This tutorial is about ribosomal protein L11 methyltransferase from Bacillales, perhaps only one domain of it, and a nanobody built to bind it.
Target sequence: MLDGVFERVDVIVANILAEVILLFPEDVYNTLKPGGLFIASGIIAEKAETVREAIRAAGLTVLTTEVQGDWVAVIAKRGEN
Starting nanobody: QVQLQESGGGLVQPGGSLRLSCIASGRISSLNVIGWFRQVPGKERTFVSGISLRSDSTYYVNSVKGRFTISRDRAKNTVYLQMNSLKPEDTAVYYCAAFDLLSTTLYWGQGTQVTVSS
No binder described here was ever made or tested: the structures and the binding effects alike are computed predictions. Residues are numbered sequentially along each chain as shown.

The first candidate carried one swap, R54Q, in CDR2. In the starting design, the first incumbent, R54 lay against the target's D27. Computed binding went down, so the incumbent stayed. The model could not place Q54 with confidence. A likely reason is charge: arginine is positive and suits an acidic neighbor, while glutamine is polar but neutral.

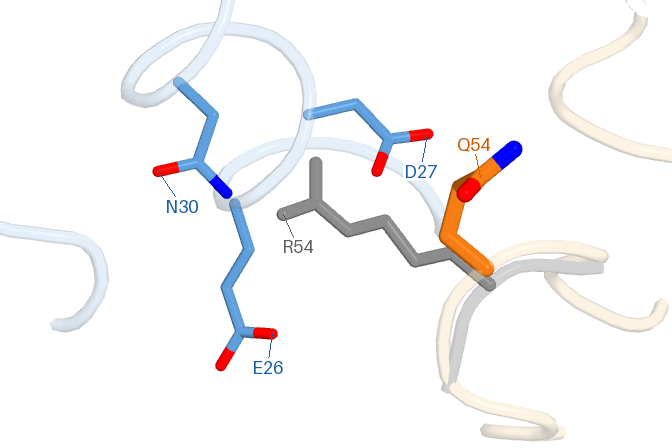
R54Q, with the old side chain in gray, the new one in orange, and the target's E26, D27 and N30 in blue. Throughout, dashed lines are the polar contacts of just the one model drawn; a bond that most other predictions lack is treated as absent in the text.

Next came S57V, also in CDR2. S57 sat at the edge of the interface, making only marginal contact with the target's L23. The candidate was predicted to bind more weakly, and the swap was dropped. V57 made the same marginal contact with L23, so the contacts do not explain the loss.

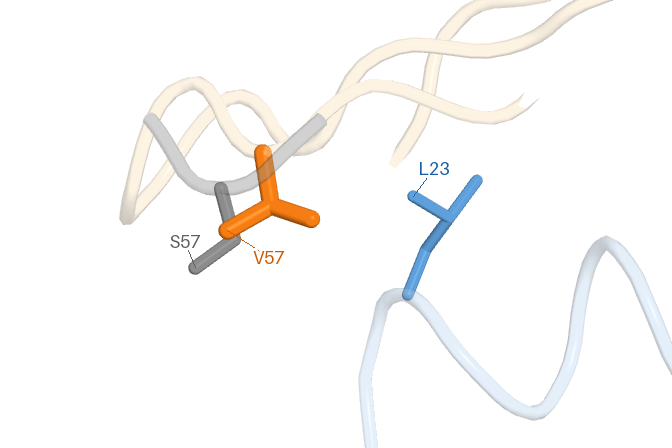
S57V beside the target's L23.

The third candidate moved to CDR3 with L102K. In the incumbent, L102 rested against the target's T31. The swap was computed to be unfavorable and was not kept. No reliable position emerged for K102. Lysine gives up leucine's nonpolar surface for a charged end, which probably costs packing here.

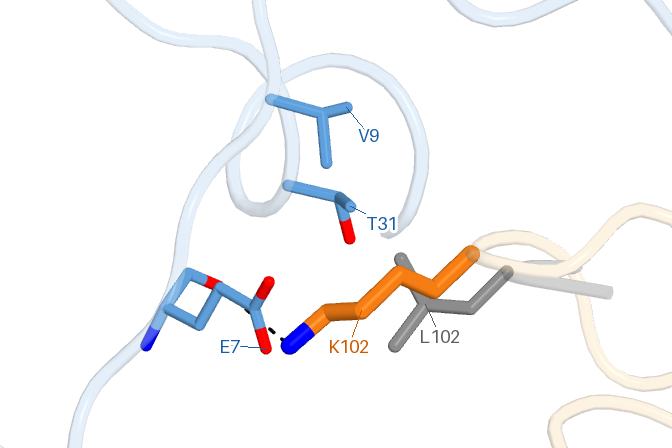
L102K, with the target's E7, V9 and T31.

F99Y followed, elsewhere in CDR3. F99 was packed among the target's I16, V20 and F24, a largely nonpolar pocket. Computed binding went up, and the design with Y99 became the incumbent. Y99 kept all three contacts, and L102 now also touched the target's V9. Tyrosine keeps the aromatic ring and adds a polar hydroxyl; that hydroxyl may help, though no new hydrogen bond was seen to confirm it.

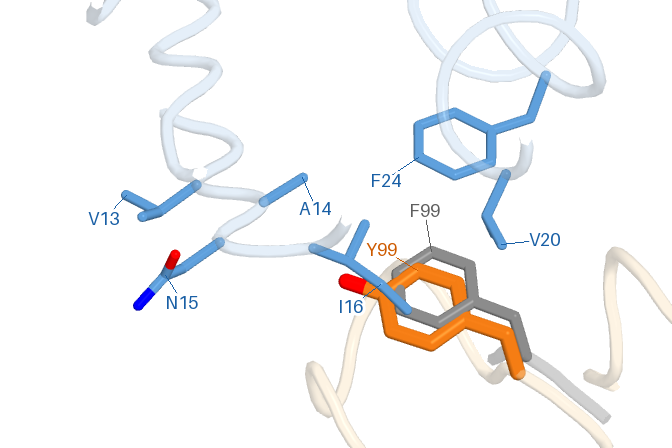
F99Y, with the target's V13, A14, N15, I16, V20 and F24.

The next candidate joined two swaps, V33I + Y99T. V33, in CDR1, packed on the target's L23, while Y99 filled the pocket of I16, V20 and F24. The pair was predicted to bind more weakly, and the incumbent held. The nanobody settled into a different pose, with I33 against F24 and T99 without a steady partner on the target. Threonine has no ring to fill the space tyrosine occupied, a plausible cause, but the pair was never split.

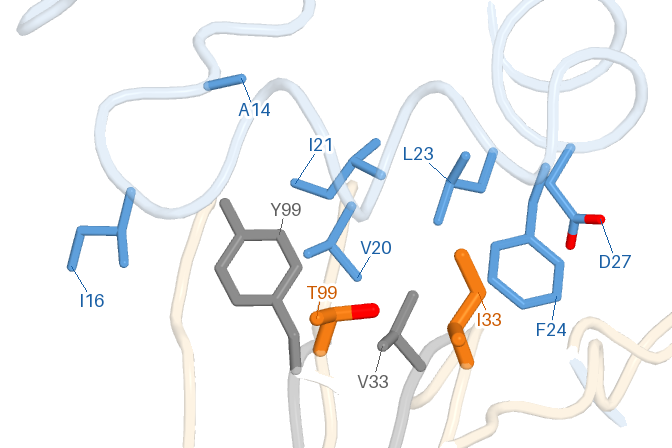
Y99T and V33I, with the target's A14, I16, V20, I21, L23, F24 and D27.

V33D + L102N came next. V33 still packed on the target's L23, and L102 on V9 and T31. Computed binding went down by a wide margin, and neither swap was carried forward. Neither new side chain could be placed with confidence. Both swaps put polar groups where nonpolar ones had been, and D33 also brings a charge, so poorer packing is a fair inference; which swap did more harm is unknown.

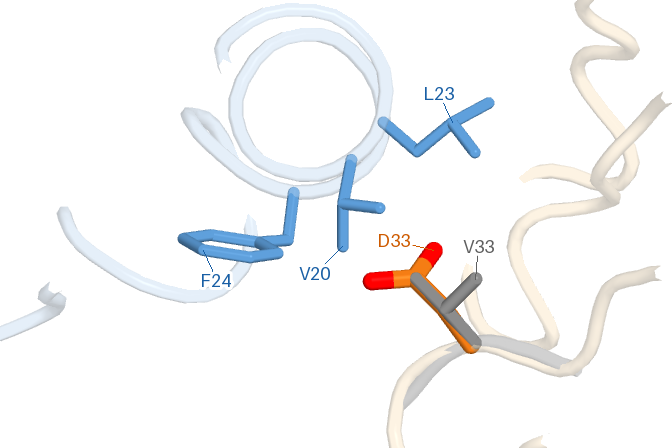
V33D, laid onto the earlier design's pose, with the target's V20, L23 and F24.

L101Y tested the middle of CDR3 alone. L101 was among the busiest residues of the incumbent, touching the target's I12, F24, D27 and V28. The swap was computed to be highly unfavorable, and L101 stayed. Y101 had no dependable placement. Tyrosine is larger and more polar than leucine, and may not fit the space that leucine filled.

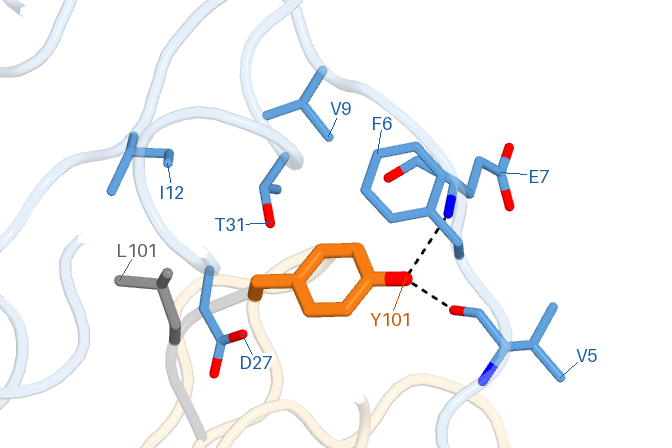
L101Y, with the target's V5, F6, E7, V9, I12, D27 and T31.

In CDR2, Y59F removed a single hydroxyl. Y59 lay across the target's E19, L22 and L23. The candidate was predicted to bind far more weakly, so the incumbent was unchanged. The pose around F59 was too uncertain to interpret, and the contacts do not say why so small a change should cost so much.

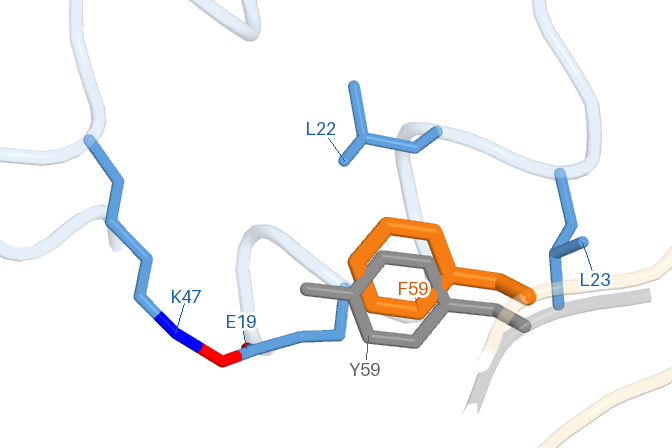
Y59F, with the target's E19, L22, L23 and K47.

Two swaps then arrived together, R54H + D100E. R54 packed on the target's D27; D100, in CDR3, had no steady contact with the target. This candidate was predicted to bind more tightly, and both swaps entered the incumbent. H54 kept its packing on D27 and gained a hydrogen bond to it, while E100 still had no steady contact. The new bond to an acidic partner is the likelier source of the gain, but D100E was not tested apart from it.

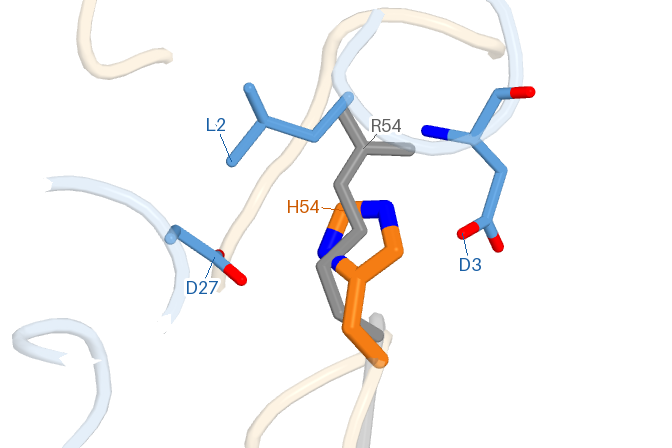
R54H, with the target's L2, D3 and D27.

V33L + Y59K changed CDR1 and CDR2 at once. V33 packed on the target's L23 and F24; Y59 touched E19, L22 and L23 and, in this incumbent, hydrogen-bonded to K47. Computed binding fell sharply, and both swaps were discarded. The pose shifted: L33 met F24 and D27, while K59 kept only L23 and F24. Lysine at 59 would place a positive charge near the target's positive K47, a possible penalty, though the pair cannot be untangled.

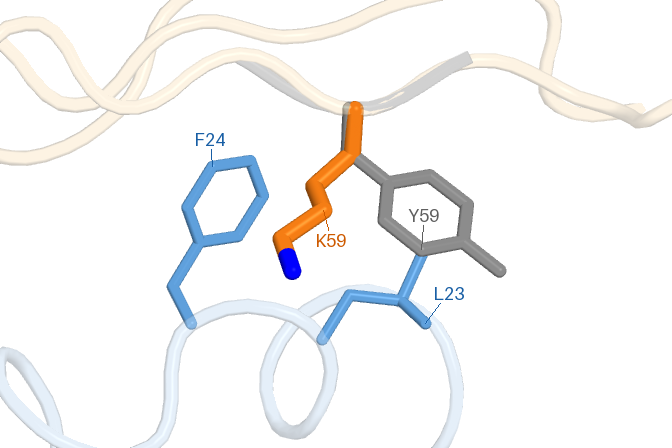
Y59K, with the old binder laid onto the new pose, beside the target's L23 and F24.

Y99F put back the phenylalanine of the starting design. Y99 was packing on the target's I16, V20 and F24. The reversal was computed to be unfavorable, and Y99 remained. F99 held the same three contacts. Nearby, L102 moved from V9 to E7 and T104 picked up A14. This agrees with the earlier F99Y result: an aromatic ring with a polar hydroxyl seems to suit this spot better than a bare ring.

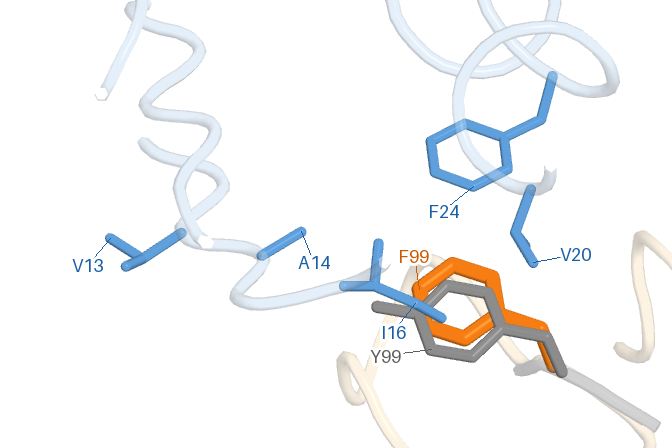
Y99F, with the target's V13, A14, I16, V20 and F24.

S29T + V33R altered CDR1 twice. S29 had no steady contact with the target, whereas V33 packed on L23 and F24. The candidate was predicted to bind much more weakly, leaving the incumbent in place. Neither T29 nor R33 could be positioned reliably. A long, charged arginine is a poor match for two nonpolar neighbors, which may be the reason, although S29T was not tested separately.

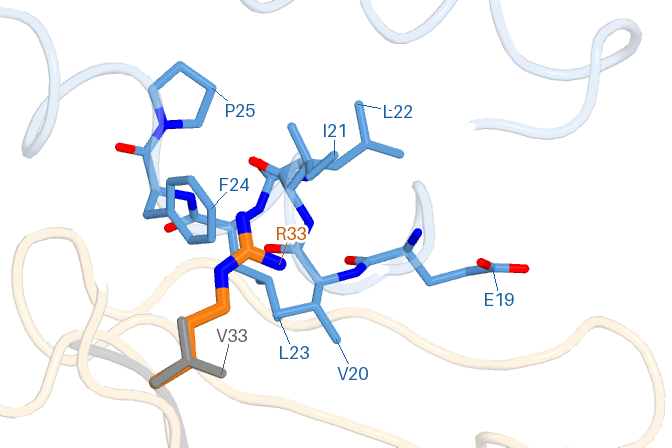
V33R, laid onto the earlier design's pose, with the target's E19, V20, I21, L22, L23, F24 and P25.

With S30W + S52R, two serines became large side chains. S30, in CDR1, had no steady contact; S52, in CDR2, hydrogen-bonded to the backbone of the target's L23. Computed binding dropped heavily, and both serines stayed. The model gave no trustworthy position for W30 or R52. Either swap adds much bulk, and S52R also removes the serine that made the bond, but their effects cannot be divided.

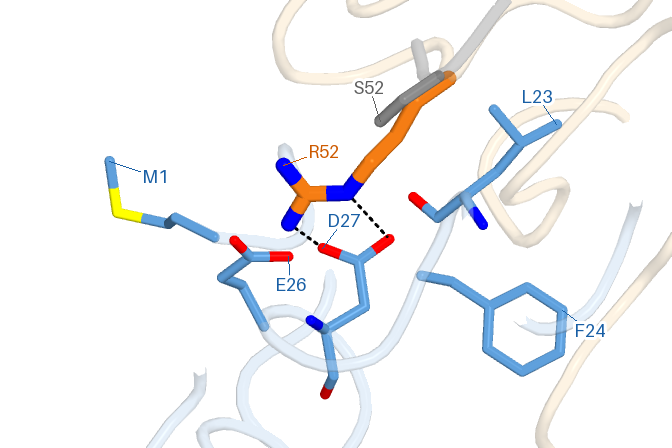
S52R, with the target's M1, L23, F24, E26 and D27.

H54R + L106T revisited position 54 along with a change in CDR3. H54 packed on and hydrogen-bonded to the target's D27, and L106 packed on I16. The pair was computed to be strongly unfavorable, so H54 and L106 remained. R54 still packed on D27 but now hydrogen-bonded to the backbone of D3 and touched L2, while T106 scarcely reached I16. Smaller, more polar threonine offers less nonpolar surface; that and the lost bond to D27 could both matter.

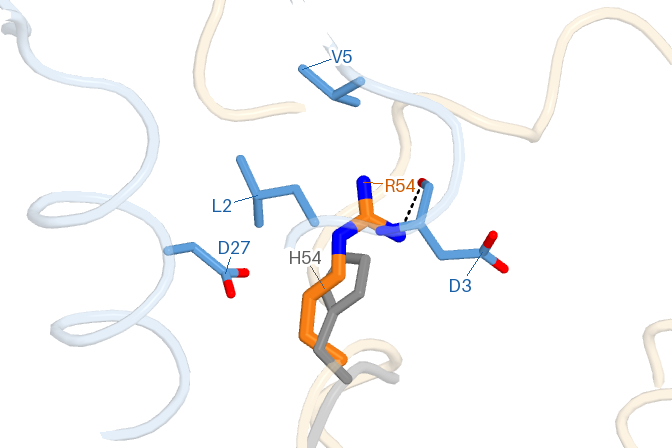
H54R, with the target's L2, D3, V5 and D27.

V33F + L106M kept both positions nonpolar. V33 was packing on the target's L23 and F24, and L106 on I16. Computed binding went down by a large amount, and the incumbent survived. Neither F33 nor M106 had a settled position. Phenylalanine is much bulkier than valine and may crowd the site, but the paired design leaves that unproven.

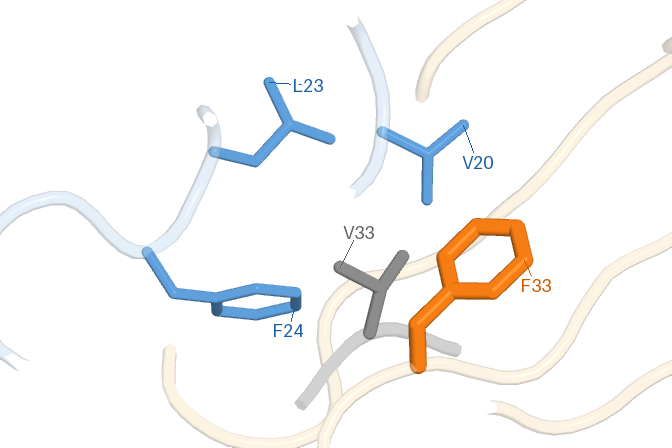
V33F, with the target's V20, L23 and F24.

S30T + V33G went the other way in size. S30 had no steady contact, and V33 packed on the target's L23 and F24. The result was predicted to be far weaker binding, and neither swap was retained. T30 also lacked a steady contact, and G33 only grazed F24. N32 gained F24 and L102 gained E7, but Y59 lost L23, L101 lost F24 and L102 lost V9. Glycine has no side chain to pack with, which probably contributed.

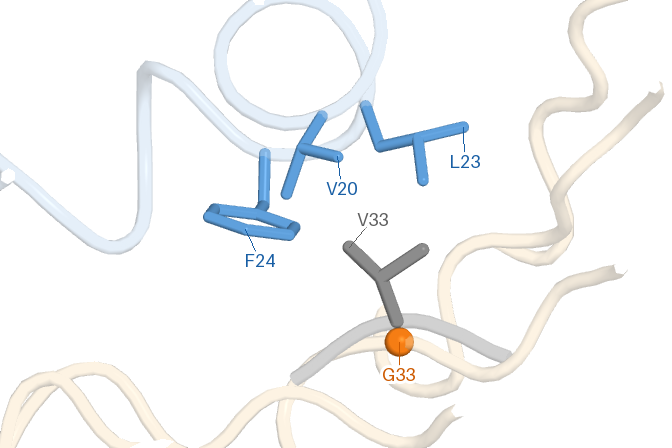
V33G, with the target's V20, L23 and F24.

V33L + L101R paired a modest change with a drastic one. V33 packed on the target's L23 and F24, and L101 on I12, F24, D27 and V28. The candidate was computed to be highly unfavorable, and the incumbent carried on. L33 and R101 both lacked a dependable placement. Arginine brings charge into a mostly nonpolar setting, the simplest explanation, though the part played by V33L is unclear.

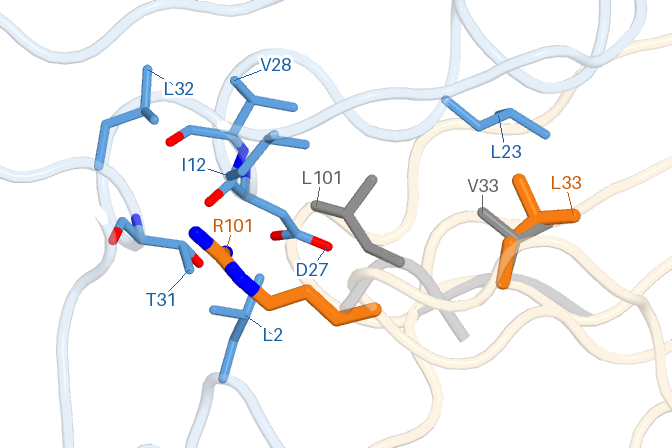
L101R and V33L, laid onto the earlier design's pose, with the target's L2, I12, L23, D27, V28, T31 and L32.

Y59L returned to CDR2 on its own. Y59 packed on the target's E19, L22 and L23 and hydrogen-bonded to K47. Computed binding was essentially unchanged, and the incumbent kept its tyrosine. L59 held the three packing contacts but lost the bond to K47, and F47 let go of V20. Leucine's nonpolar surface may make up for the missing bond, yet that leaves the heavy loss with Y59F unexplained.

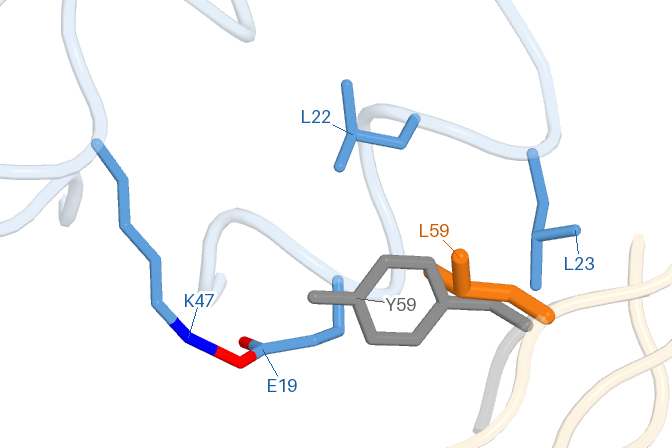
Y59L, with the target's E19, L22, L23 and K47.

S55R + T104N joined CDR2 and CDR3. S55 barely met the target's E26, and T104 barely met V13. The candidate was predicted to bind more tightly, and it replaced the incumbent. R55 packed on E26 and formed a salt bridge with it; N104 packed on A14 and N15 and hydrogen-bonded to the backbone of N15. L106 lost its contact with I16. Opposite charges at 55 and a new polar contact at 104 both make sense as causes, but neither was isolated.

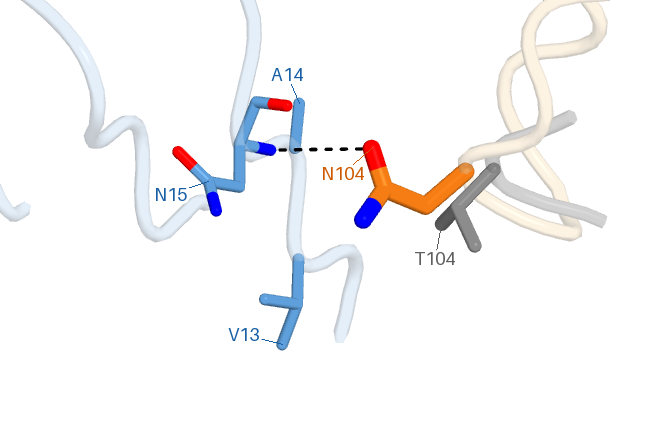
T104N, with the target's V13, A14 and N15.

That candidate ended as the best design overall, and is predicted to bind far more tightly than the starting nanobody. It carries R54H, S55R, F99Y, D100E and T104N.
Final nanobody: QVQLQESGGGLVQPGGSLRLSCIASGRISSLNVIGWFRQVPGKERTFVSGISLHRDSTYYVNSVKGRFTISRDRAKNTVYLQMNSLKPEDTAVYYCAAYELLSNTLYWGQGTQVTVSS

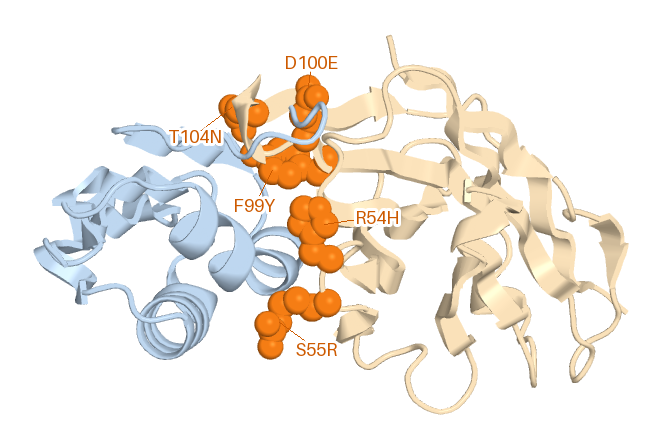
The whole final complex, with the target in pale blue, the binder in pale orange, and the side chains that differ from the start as orange spheres.

Taken together, the predictions favor a binder that combines a nonpolar core with charged and polar contacts around it. The core meets the target's I12, I16, V20, L23, F24 and V28. At 99 it calls for an aromatic side chain, with tyrosine ahead of phenylalanine in both directions tested. At 101, leucine is favored; tyrosine alone was much worse, and arginine fared badly in a pair. At 102, leucine is favored over lysine, and asparagine also failed, though alongside V33D.

Valine is the safest choice at 33. Smaller, larger and charged replacements all lost, but always with a partner swap, so the blame is shared. Position 59 gives no simple rule: leucine matched tyrosine, phenylalanine was far worse, and lysine failed in a pair.

Around the core, the target's D27 and E26 favor partners that can answer an acidic group: histidine at 54, where glutamine lost, and arginine at 55. Asparagine at 104 gains a bond to the backbone of N15. The gains at 54, 55 and 104 all came in pairs, so each carries some doubt. Serine at 52, which bonds to the backbone of L23, is best left alone, as is leucine at 106, though its contact with I16 was absent from the best design. The main things to avoid are charge within the nonpolar core and the loss of polar partners facing D27.